The target is a DUF2018 domain-containing protein from Campylobacterales.

Target sequence: MFMEEDDLFGGTPEKKYFDIIFNANRNLVEGHLRENLDRIAALEMLLEEMLGEDKDVDQIIRNFIFQHQDEIAKRRDNLYIIGMGDILTQNE

Starting minibinder sequence: MKEDDKEIIKEAIEDFEELAKKSKNLDIVEIILDSLKNAKDISQLLKTYDRGIKILKYLEKEEQ

Folding the sequences together gives this model.
């Protein structure tokens, strides 16, 4: 309790992002998640266009995440921060 | 991006550091500061600063 990681380090971007998600208005969360899915779909379509033909985009992405775990984690933390700001701004 | 922009970025960083000095959320504060340091222009700096301030105020309410 008093010596939990949250007390010692205040919490991670991941914890705070999900705290905001679970306490936000449903319409705001739905919009946020839809924007994320749209972004993923667009990125996958662009990657397919760049690679051409019958490449397994899903496998390529999974391998990249595994091989670049530290860089992915840092980028994910930034995405948590951006998402927190987006939801908090829209919640006014 | 020029020298005038760099001074504005420096001031924003210093202001945010002062506001965040008592925060227990060191990881989040460091990420926001890094984003301020890497802002490409004043527009991106202002968006990042505004986002940071809202997050900081939210976290301060939680700590009370």
């Amino acid at each position: 309790m008093f010596m939990e990681e949250d007390d010692l380090f205040g919490g991670t971007p991941e914890k705070k992002y999900f705290d905001i998600i679970f306490n936000a208005n449903r319409n705001l969360v739905e919009g946020h998640l839809r924007e994320n899915l749209d972004r993923i779909a667009a990125l996958e379509m662009l990657l397919e266009e760049m690679l051409g033909e019958d490449k397994d985009v899903d496998q390529i992405i999974r391998n990249f995440i595994f091989q670049h775990q530290d860089e992915i984690a840092k980028r994910r933390d930034n995405l948590y921060i951006i998402g927190m700001g987006d939801i908090l701004t829209q919640n006014e | 991006m020029k020298e005038d922009d760099k001074e504005i970025i420096k001031e924003a960083i210093e202001d945010f550091e002062e506001l965040a000095k008592k925060s227990k959320n060191l990881d989040i504060v460091e990420i926001i500061l890094d984003s301020l340091k890497n802002a490409k222009d004043i527009s991106q700096l202002l968006k990042t600063y505004d986002r940071g301030i809202k997050i900081l105020k939210y976290l301060e309410k939680e700590e009370q």

All structures and effects described here are computed predictions, and none rests on a binding measurement.

## Trial 1

The template, meaning the best design so far, is at first the starting minibinder. Its Leu26 grazes target Phe9, and its Tyr58 lies against target Ile20 and Leu88. What does L26M+Y58P do?

Computed binding goes down, and the variant cannot be placed reliably on the target. Proline removes a broad aromatic surface and tends to disrupt helices, making Y58P the likelier cause.

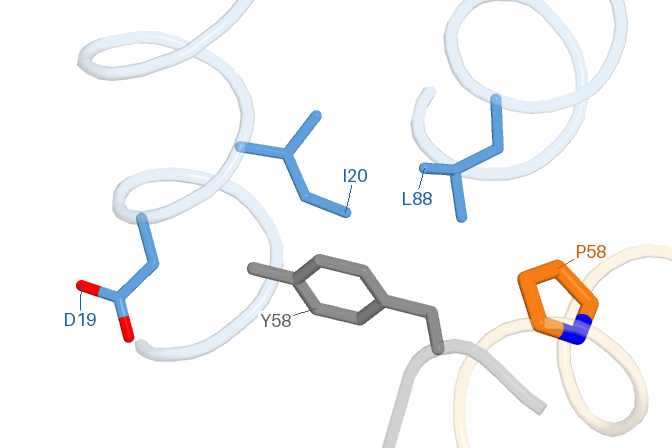
Y58P near target Asp19, Ile20 and Leu88, with the old side chain in gray, the new one in orange and target residues in blue. The close-ups each come from a single predicted structure, whose polar contacts are dashed; the text counts only contacts that most of the models share.

## Trial 2

Binder Asn25 and Asp27 only brush the target, around its Gly10–Thr12 loop, while binder Arg51 rests on target Ile81, Ile82 and Gly85. How does N25K+D27L+R51T fare?

It is expected to be a weaker binder. No clear binding mode emerges. Threonine may be too short to replace arginine's packing, though any of the three substitutions could contribute.

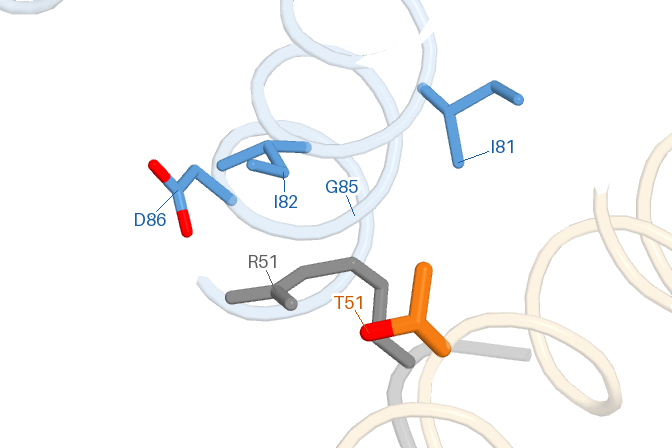
R51T beside target Ile81, Ile82, Gly85 and Asp86.

## Trial 3

Binder Glu62 forms a salt bridge with target Lys16 but also sits near the like-charged target Asp19. What follows from R51K+E62I, which changes it along with Arg51 and its packing on target Ile81, Ile82 and Gly85?

The pair is expected to reduce affinity, and the model settles on no firm arrangement. Isoleucine would remove the repulsion but also the salt bridge, and lysine may not pack as arginine does.

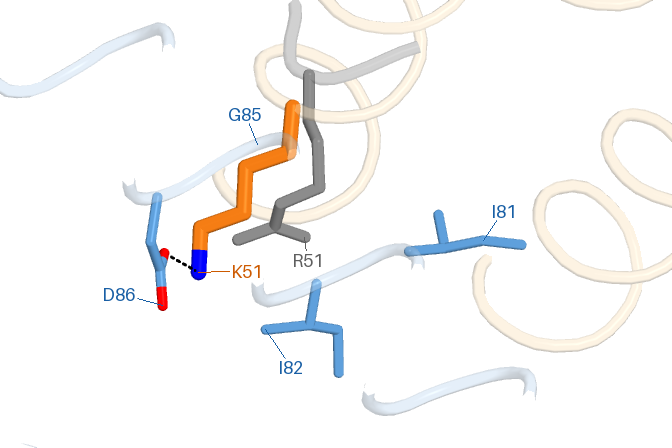
R51K with target Ile81, Ile82, Gly85 and Asp86.

## Trial 4

Binder Ile28 nestles among target Thr12, Pro13, Lys16 and Ile81. Binder Ser35 hydrogen-bonds to target Asn78, Asn25 skims the target loop, and Tyr58 covers target Ile20 and Leu88. What is the effect of N25D+I28V+S35E+Y58Q?

Computed binding falls, with the complex left uncertain. Valine and glutamine both offer less nonpolar surface than the residues they replace, a plausible cost, but the four effects cannot be separated.

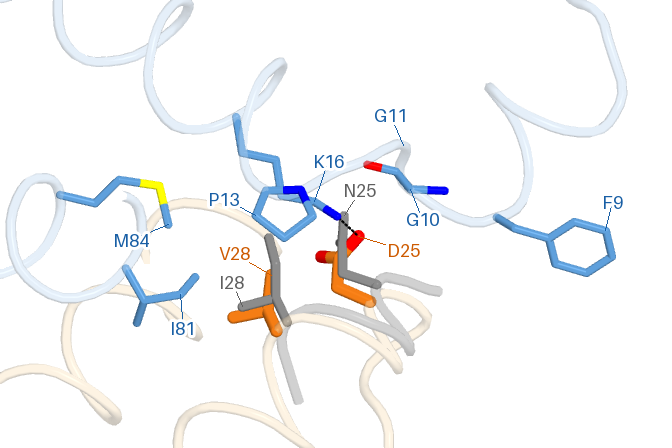
I28V and N25D amid target Phe9, Gly10, Gly11, Pro13, Lys16, Ile81 and Met84.

## Trial 5

Asp27, in the binder's second helix, makes only glancing contact with target Thr12 and Pro13. How does D27I compare with the template?

It is expected to be a stronger binder and becomes the template. Ile27 packs against target Phe9 and Pro13, and binder Leu26 gains a backbone hydrogen bond with Phe9. These two nonpolar rings probably suit a hydrocarbon side chain better than a carboxylate, which is costly to strip of water.

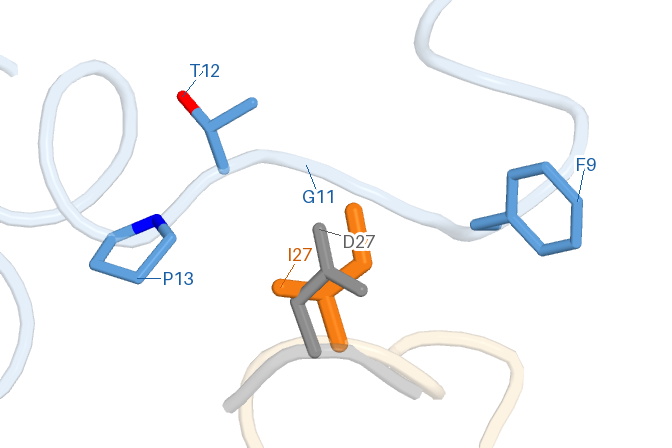
D27I next to target Phe9, Gly11, Thr12 and Pro13.

## Trial 6

Arg51, in the binder's third helix, still leans on target Ile81, Ile82 and Gly85. What happens with R51K alone?

This substitution is expected to reduce affinity, and it yields no dependable model of the complex. Both residues are positive, so charge alone seems insufficient. Arginine's reach and flat guanidinium group may matter, which also fits the earlier lysine and threonine variants.

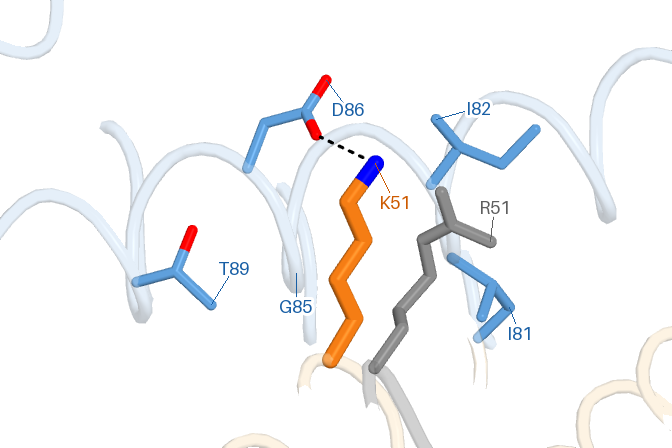
R51K near target Ile81, Ile82, Gly85, Asp86 and Thr89.

## Trial 7

Binder Asn25 now hydrogen-bonds to the backbone of target Gly11. Binder Lys54 packs and hydrogen-bonds with target Thr89, and Ile55 sits on target Ile81, Met84 and Gly85. Where does N25I+K54F+I55K lead?

Computed binding goes down sharply, and where the binder would sit is unclear. Lysine at 55 would push a charge into a nonpolar patch, a likely penalty, while neither of the other new side chains can hydrogen-bond.

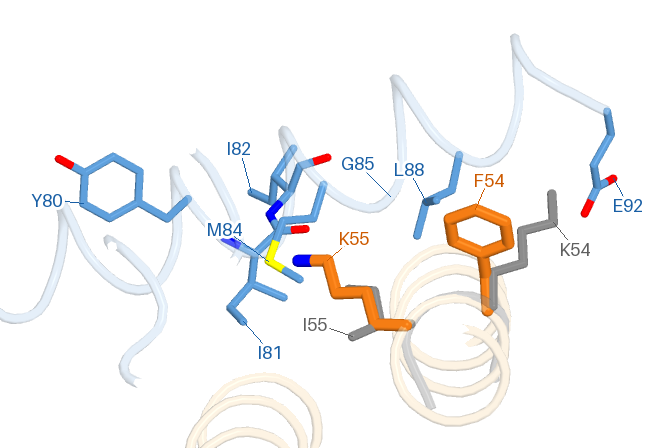
I55K and K54F, laid onto the template's pose, with target Tyr80, Ile81, Ile82, Met84, Gly85, Leu88 and Glu92.

## Trial 8

Binder Ser35 hydrogen-bonds to target Asn78, and binder Ile55 spans target Ile81, Met84 and Gly85. What does S35G+I55V bring?

The variant is expected to be a weaker binder. Gly35 has no lasting contact, and Val55 keeps only Met84. Binder Ile31 and Ile32 pick up packing on target Ile81, but Asn25 loses its bond to target Gly11. The shorter side chains probably leave gaps, and glycine may also loosen the helix.

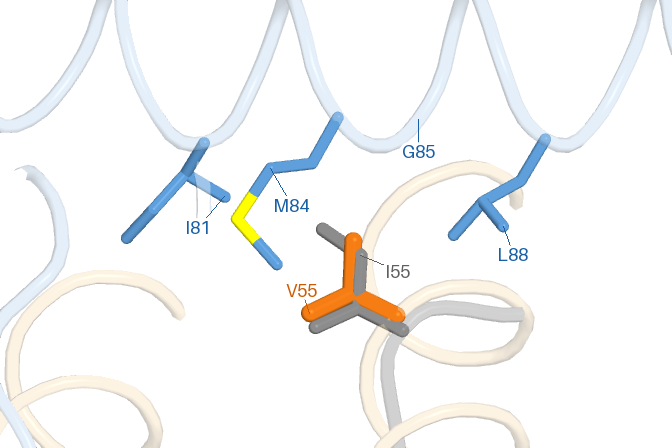
I55V facing target Ile81, Met84, Gly85 and Leu88.

## Trial 9

Leu19, in the binder's first helix, has no regular contact with the target, whereas Tyr58 packs against target Ile20 and Leu88. What is predicted for L19I+Y58K?

It is expected to be a much weaker binder, with no trustworthy placement. As with proline and glutamine, losing the ring that covers two nonpolar target residues is the likely problem, although position 58 never changes alone.

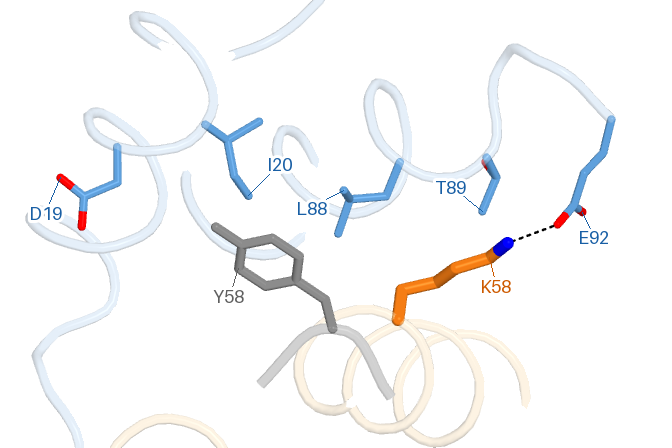
Y58K near target Asp19, Ile20, Leu88, Thr89 and Glu92.

## Trial 10

Binder Asn25 bonds to the target's Gly11 backbone, and Ile28 contacts target Thr12, Pro13, Lys16 and Ile81. How does the template respond to N25D+I28L?

Computed binding drops, and the docking is ambiguous. Aspartate has asparagine's shape but lacks its hydrogen-bond donor, and leucine has isoleucine's size but branches differently. Either difference could spoil a close fit.

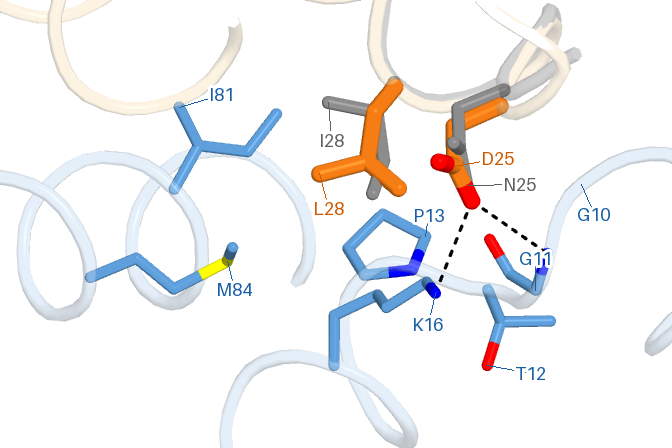
I28L and N25D among target Gly10, Gly11, Thr12, Pro13, Lys16, Ile81 and Met84.

## Trial 11

Binder Ser35 has its hydrogen bond to target Asn78, while binder Ile42 makes no steady target contact. What comes of S35M+I42M?

The pair is expected to enhance affinity and joins the template. Met35 packs on target Asn78, Ile81 and Ile82, whereas Met42 stays off the interface. Binder Ile32 reaches target Ile81, Asp34 forms a salt bridge with target Lys74, and Lys54 meets target Glu92. Covering two isoleucines with a flexible nonpolar chain plausibly outweighs the lost hydrogen bond.

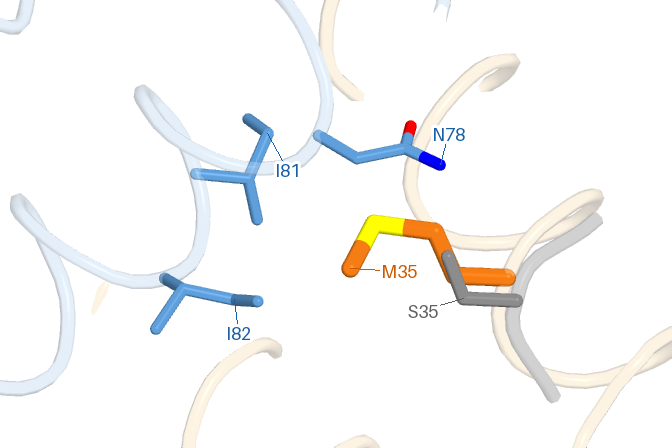
S35M beside target Asn78, Ile81 and Ile82.

## Trial 12

Binder Lys54 packs on target Thr89 and Glu92, with a hydrogen bond to the first and a salt bridge to the second. Binder Lys2 and Ser43 lie outside the interface. How does K2I+S43D+K54A turn out?

Computed binding goes up, making this the template. Ala54 touches target Leu88, and the other two new residues make no steady contact. Binder Asn25 replaces Lys24 in bonding to the target's Gly10 backbone, and Ile31 gains target Ile81, while Ile28 loses target Thr12 and Arg51 loses Ile81. Lysine's exposed polar bonds may have been worth little, and alanine favors helices, but the credit cannot be assigned.

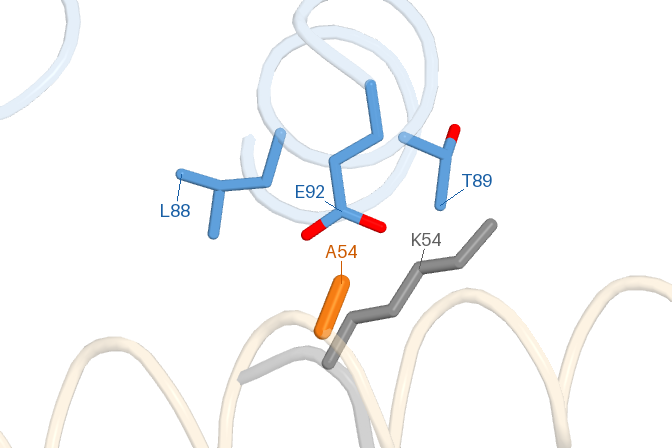
K54A near target Leu88, Thr89 and Glu92.

## Trial 13

Asp41 lies in a binder loop, without consistent target contact. What does D41S do?

Computed binding is essentially unchanged, so the template stays. Ser41 makes no steady contact either, which probably explains the indifference.

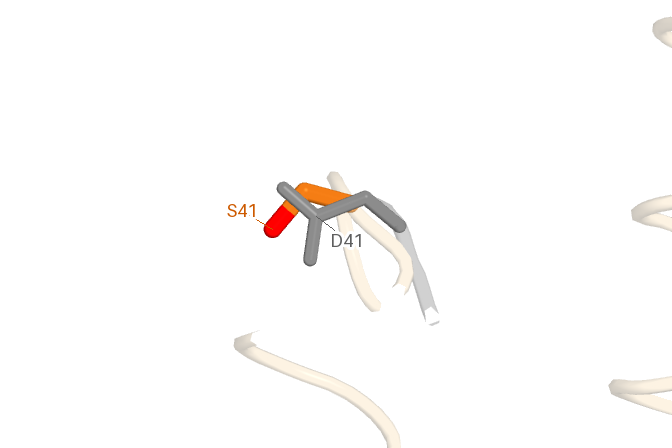
D41S, with no target residue close enough to be drawn.

## Trial 14

Binder Asn25 now packs on target Gly10 and hydrogen-bonds to the Gly10 and Gly11 backbone. Binder Ile28 contacts target Pro13, Lys16 and Ile81. What about N25H+I28Y?

These substitutions are expected to reduce affinity greatly. His25 loses hold of the loop. Tyr28 bonds to the backbone of target Gly11 and Thr12 and packs on Pro13, Ile81 and Met84, but leaves Lys16. Binder Ile31 gains target Asn78. The new contacts apparently cannot offset the lost ones, or tyrosine may be too bulky.

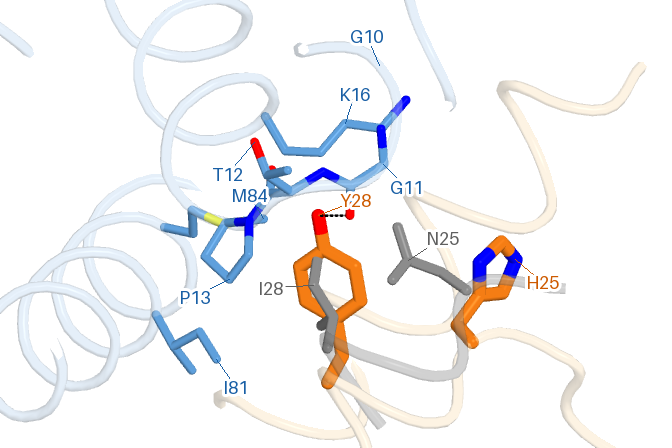
I28Y and N25H with target Gly10, Gly11, Thr12, Pro13, Lys16, Ile81 and Met84.

## Trial 15

Binder Met1, Leu19, Ser23 and Gln44 all lack steady contact with the target. What is the result of M1S+L19K+S23I+Q44E?

The variant is expected to be a stronger binder and takes over as the template. None of the new residues engages the target, so contacts do not explain the gain.

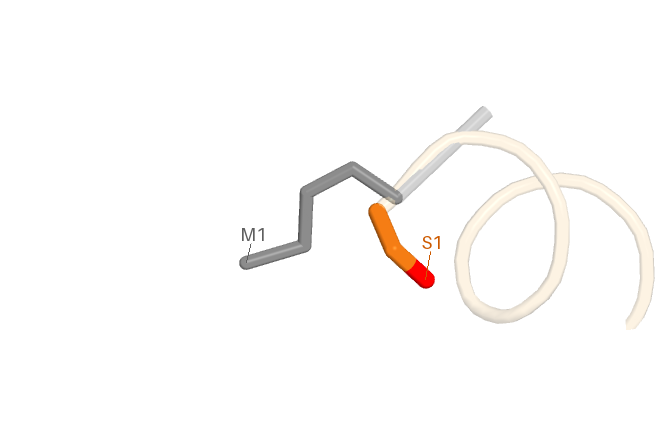
M1S, with no target residue near enough to be shown.

## Trial 16

Binder Ile28 packs on target Pro13, Lys16 and Ile81, and binder Ala54 on target Leu88. How does I28V+A54L perform?

Computed binding falls steeply. Val28 retains only Pro13, while Leu54 touches target Leu88 and Thr89. Binder Ile31 loses target Ile81, and Ile55 loses target Gly85. Valine probably underfills its site, and leucine may hold the helices apart, as phenylalanine at 54 might have done.

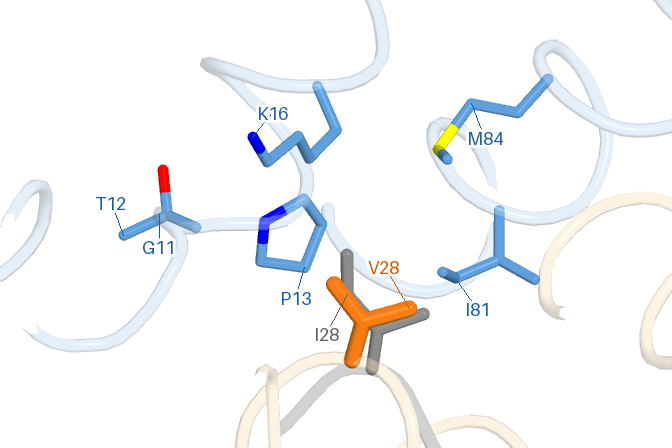
I28V amid target Gly11, Thr12, Pro13, Lys16, Ile81 and Met84.

## Trial 17

Binder Asn25 holds the backbone of target Gly10 and Gly11, and Met35 covers target Asn78, Ile81 and Ile82. What does N25A+M35Q change?

It is expected to reduce affinity. Ala25 touches Gly10 without hydrogen bonds, and Gln35 bonds to Asn78 but leaves both isoleucines. Binder Leu26, Ile28 and Ile31 add contacts, yet Ile31 loses target Pro13 and Arg51 loses a salt bridge with target Asp86. Position 25 seems to need hydrogen bonding, and position 35 nonpolar packing.

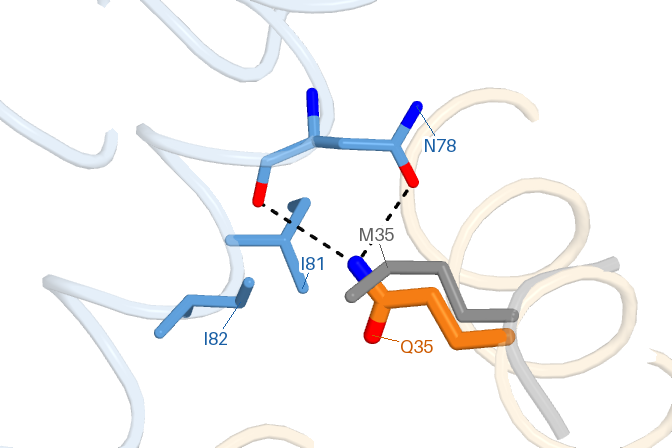
M35Q next to target Asn78, Ile81 and Ile82.

## Trial 18

Binder Ile27 packs on target Phe9 and Pro13, Ile31 on target Pro13 and Ile81, and Ile55 on target Ile81, Met84 and Gly85. What is the effect of I27V+I31V+I55V?

Computed binding goes down, so the template stands. Val27 merely grazes target Gly11 and Pro13, Val31 keeps only Ile81, and Val55 only Met84. Binder Ile28 trades target Ile81 for Thr12. Removing one carbon from each side chain probably loosens the packing.

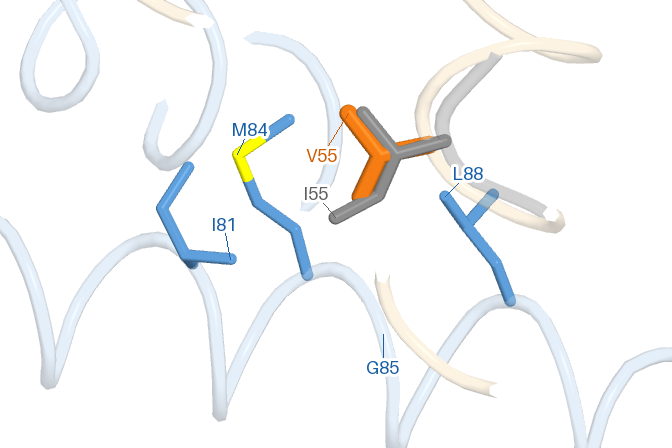
I55V beside target Ile81, Met84, Gly85 and Leu88.

## The overall best design

The best design comes from trial 15 and also carries the substitutions of trials 5, 11 and 12. It is expected to be a far stronger binder than the start, and its interface is modelled with confidence.

Final sequence: SIEDDKEIIKEAIEDFEEKAKKIKNLIIVEIILDMLKNAKDMDELLKTYDRGIAILKYLEKEEQ

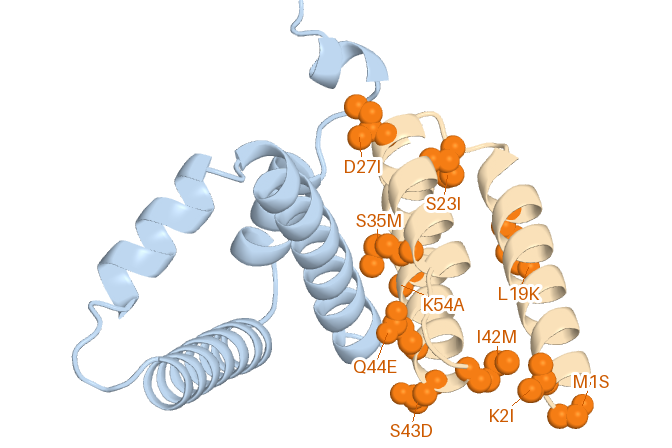
The whole final complex, with the target pale blue, the binder pale orange and side chains that differ from the start as orange spheres.

## What this target wants

The predictions favor a largely nonpolar face on the binder's second and third helices. Isoleucines at 27, 28, 31, 32 and 55 cover the target from Phe9 and Pro13 to Ile81, Met84 and Gly85. Met35 extends that cover to target Ile82, while Tyr58 and a small Ala54 meet target Leu88, the tyrosine also reaching Ile20.

Polar groups are favored where they have specific partners: binder Asn25 with the target's Gly10–Gly11 backbone, and Arg51 with target Asp86. Binder Glu62 pairs with target Lys16, on which Leu59 also packs.

The predictions argue against shortening the interface isoleucines, reshaping Ile28, placing charge at 55, replacing Asn25 or Tyr58, and using polar residues or glycine at 35 or bulky nonpolar ones at 54. Most of these lessons are inferred from combined substitutions. The firmest, each tested alone, are isoleucine over aspartate at 27 and arginine over lysine at 51.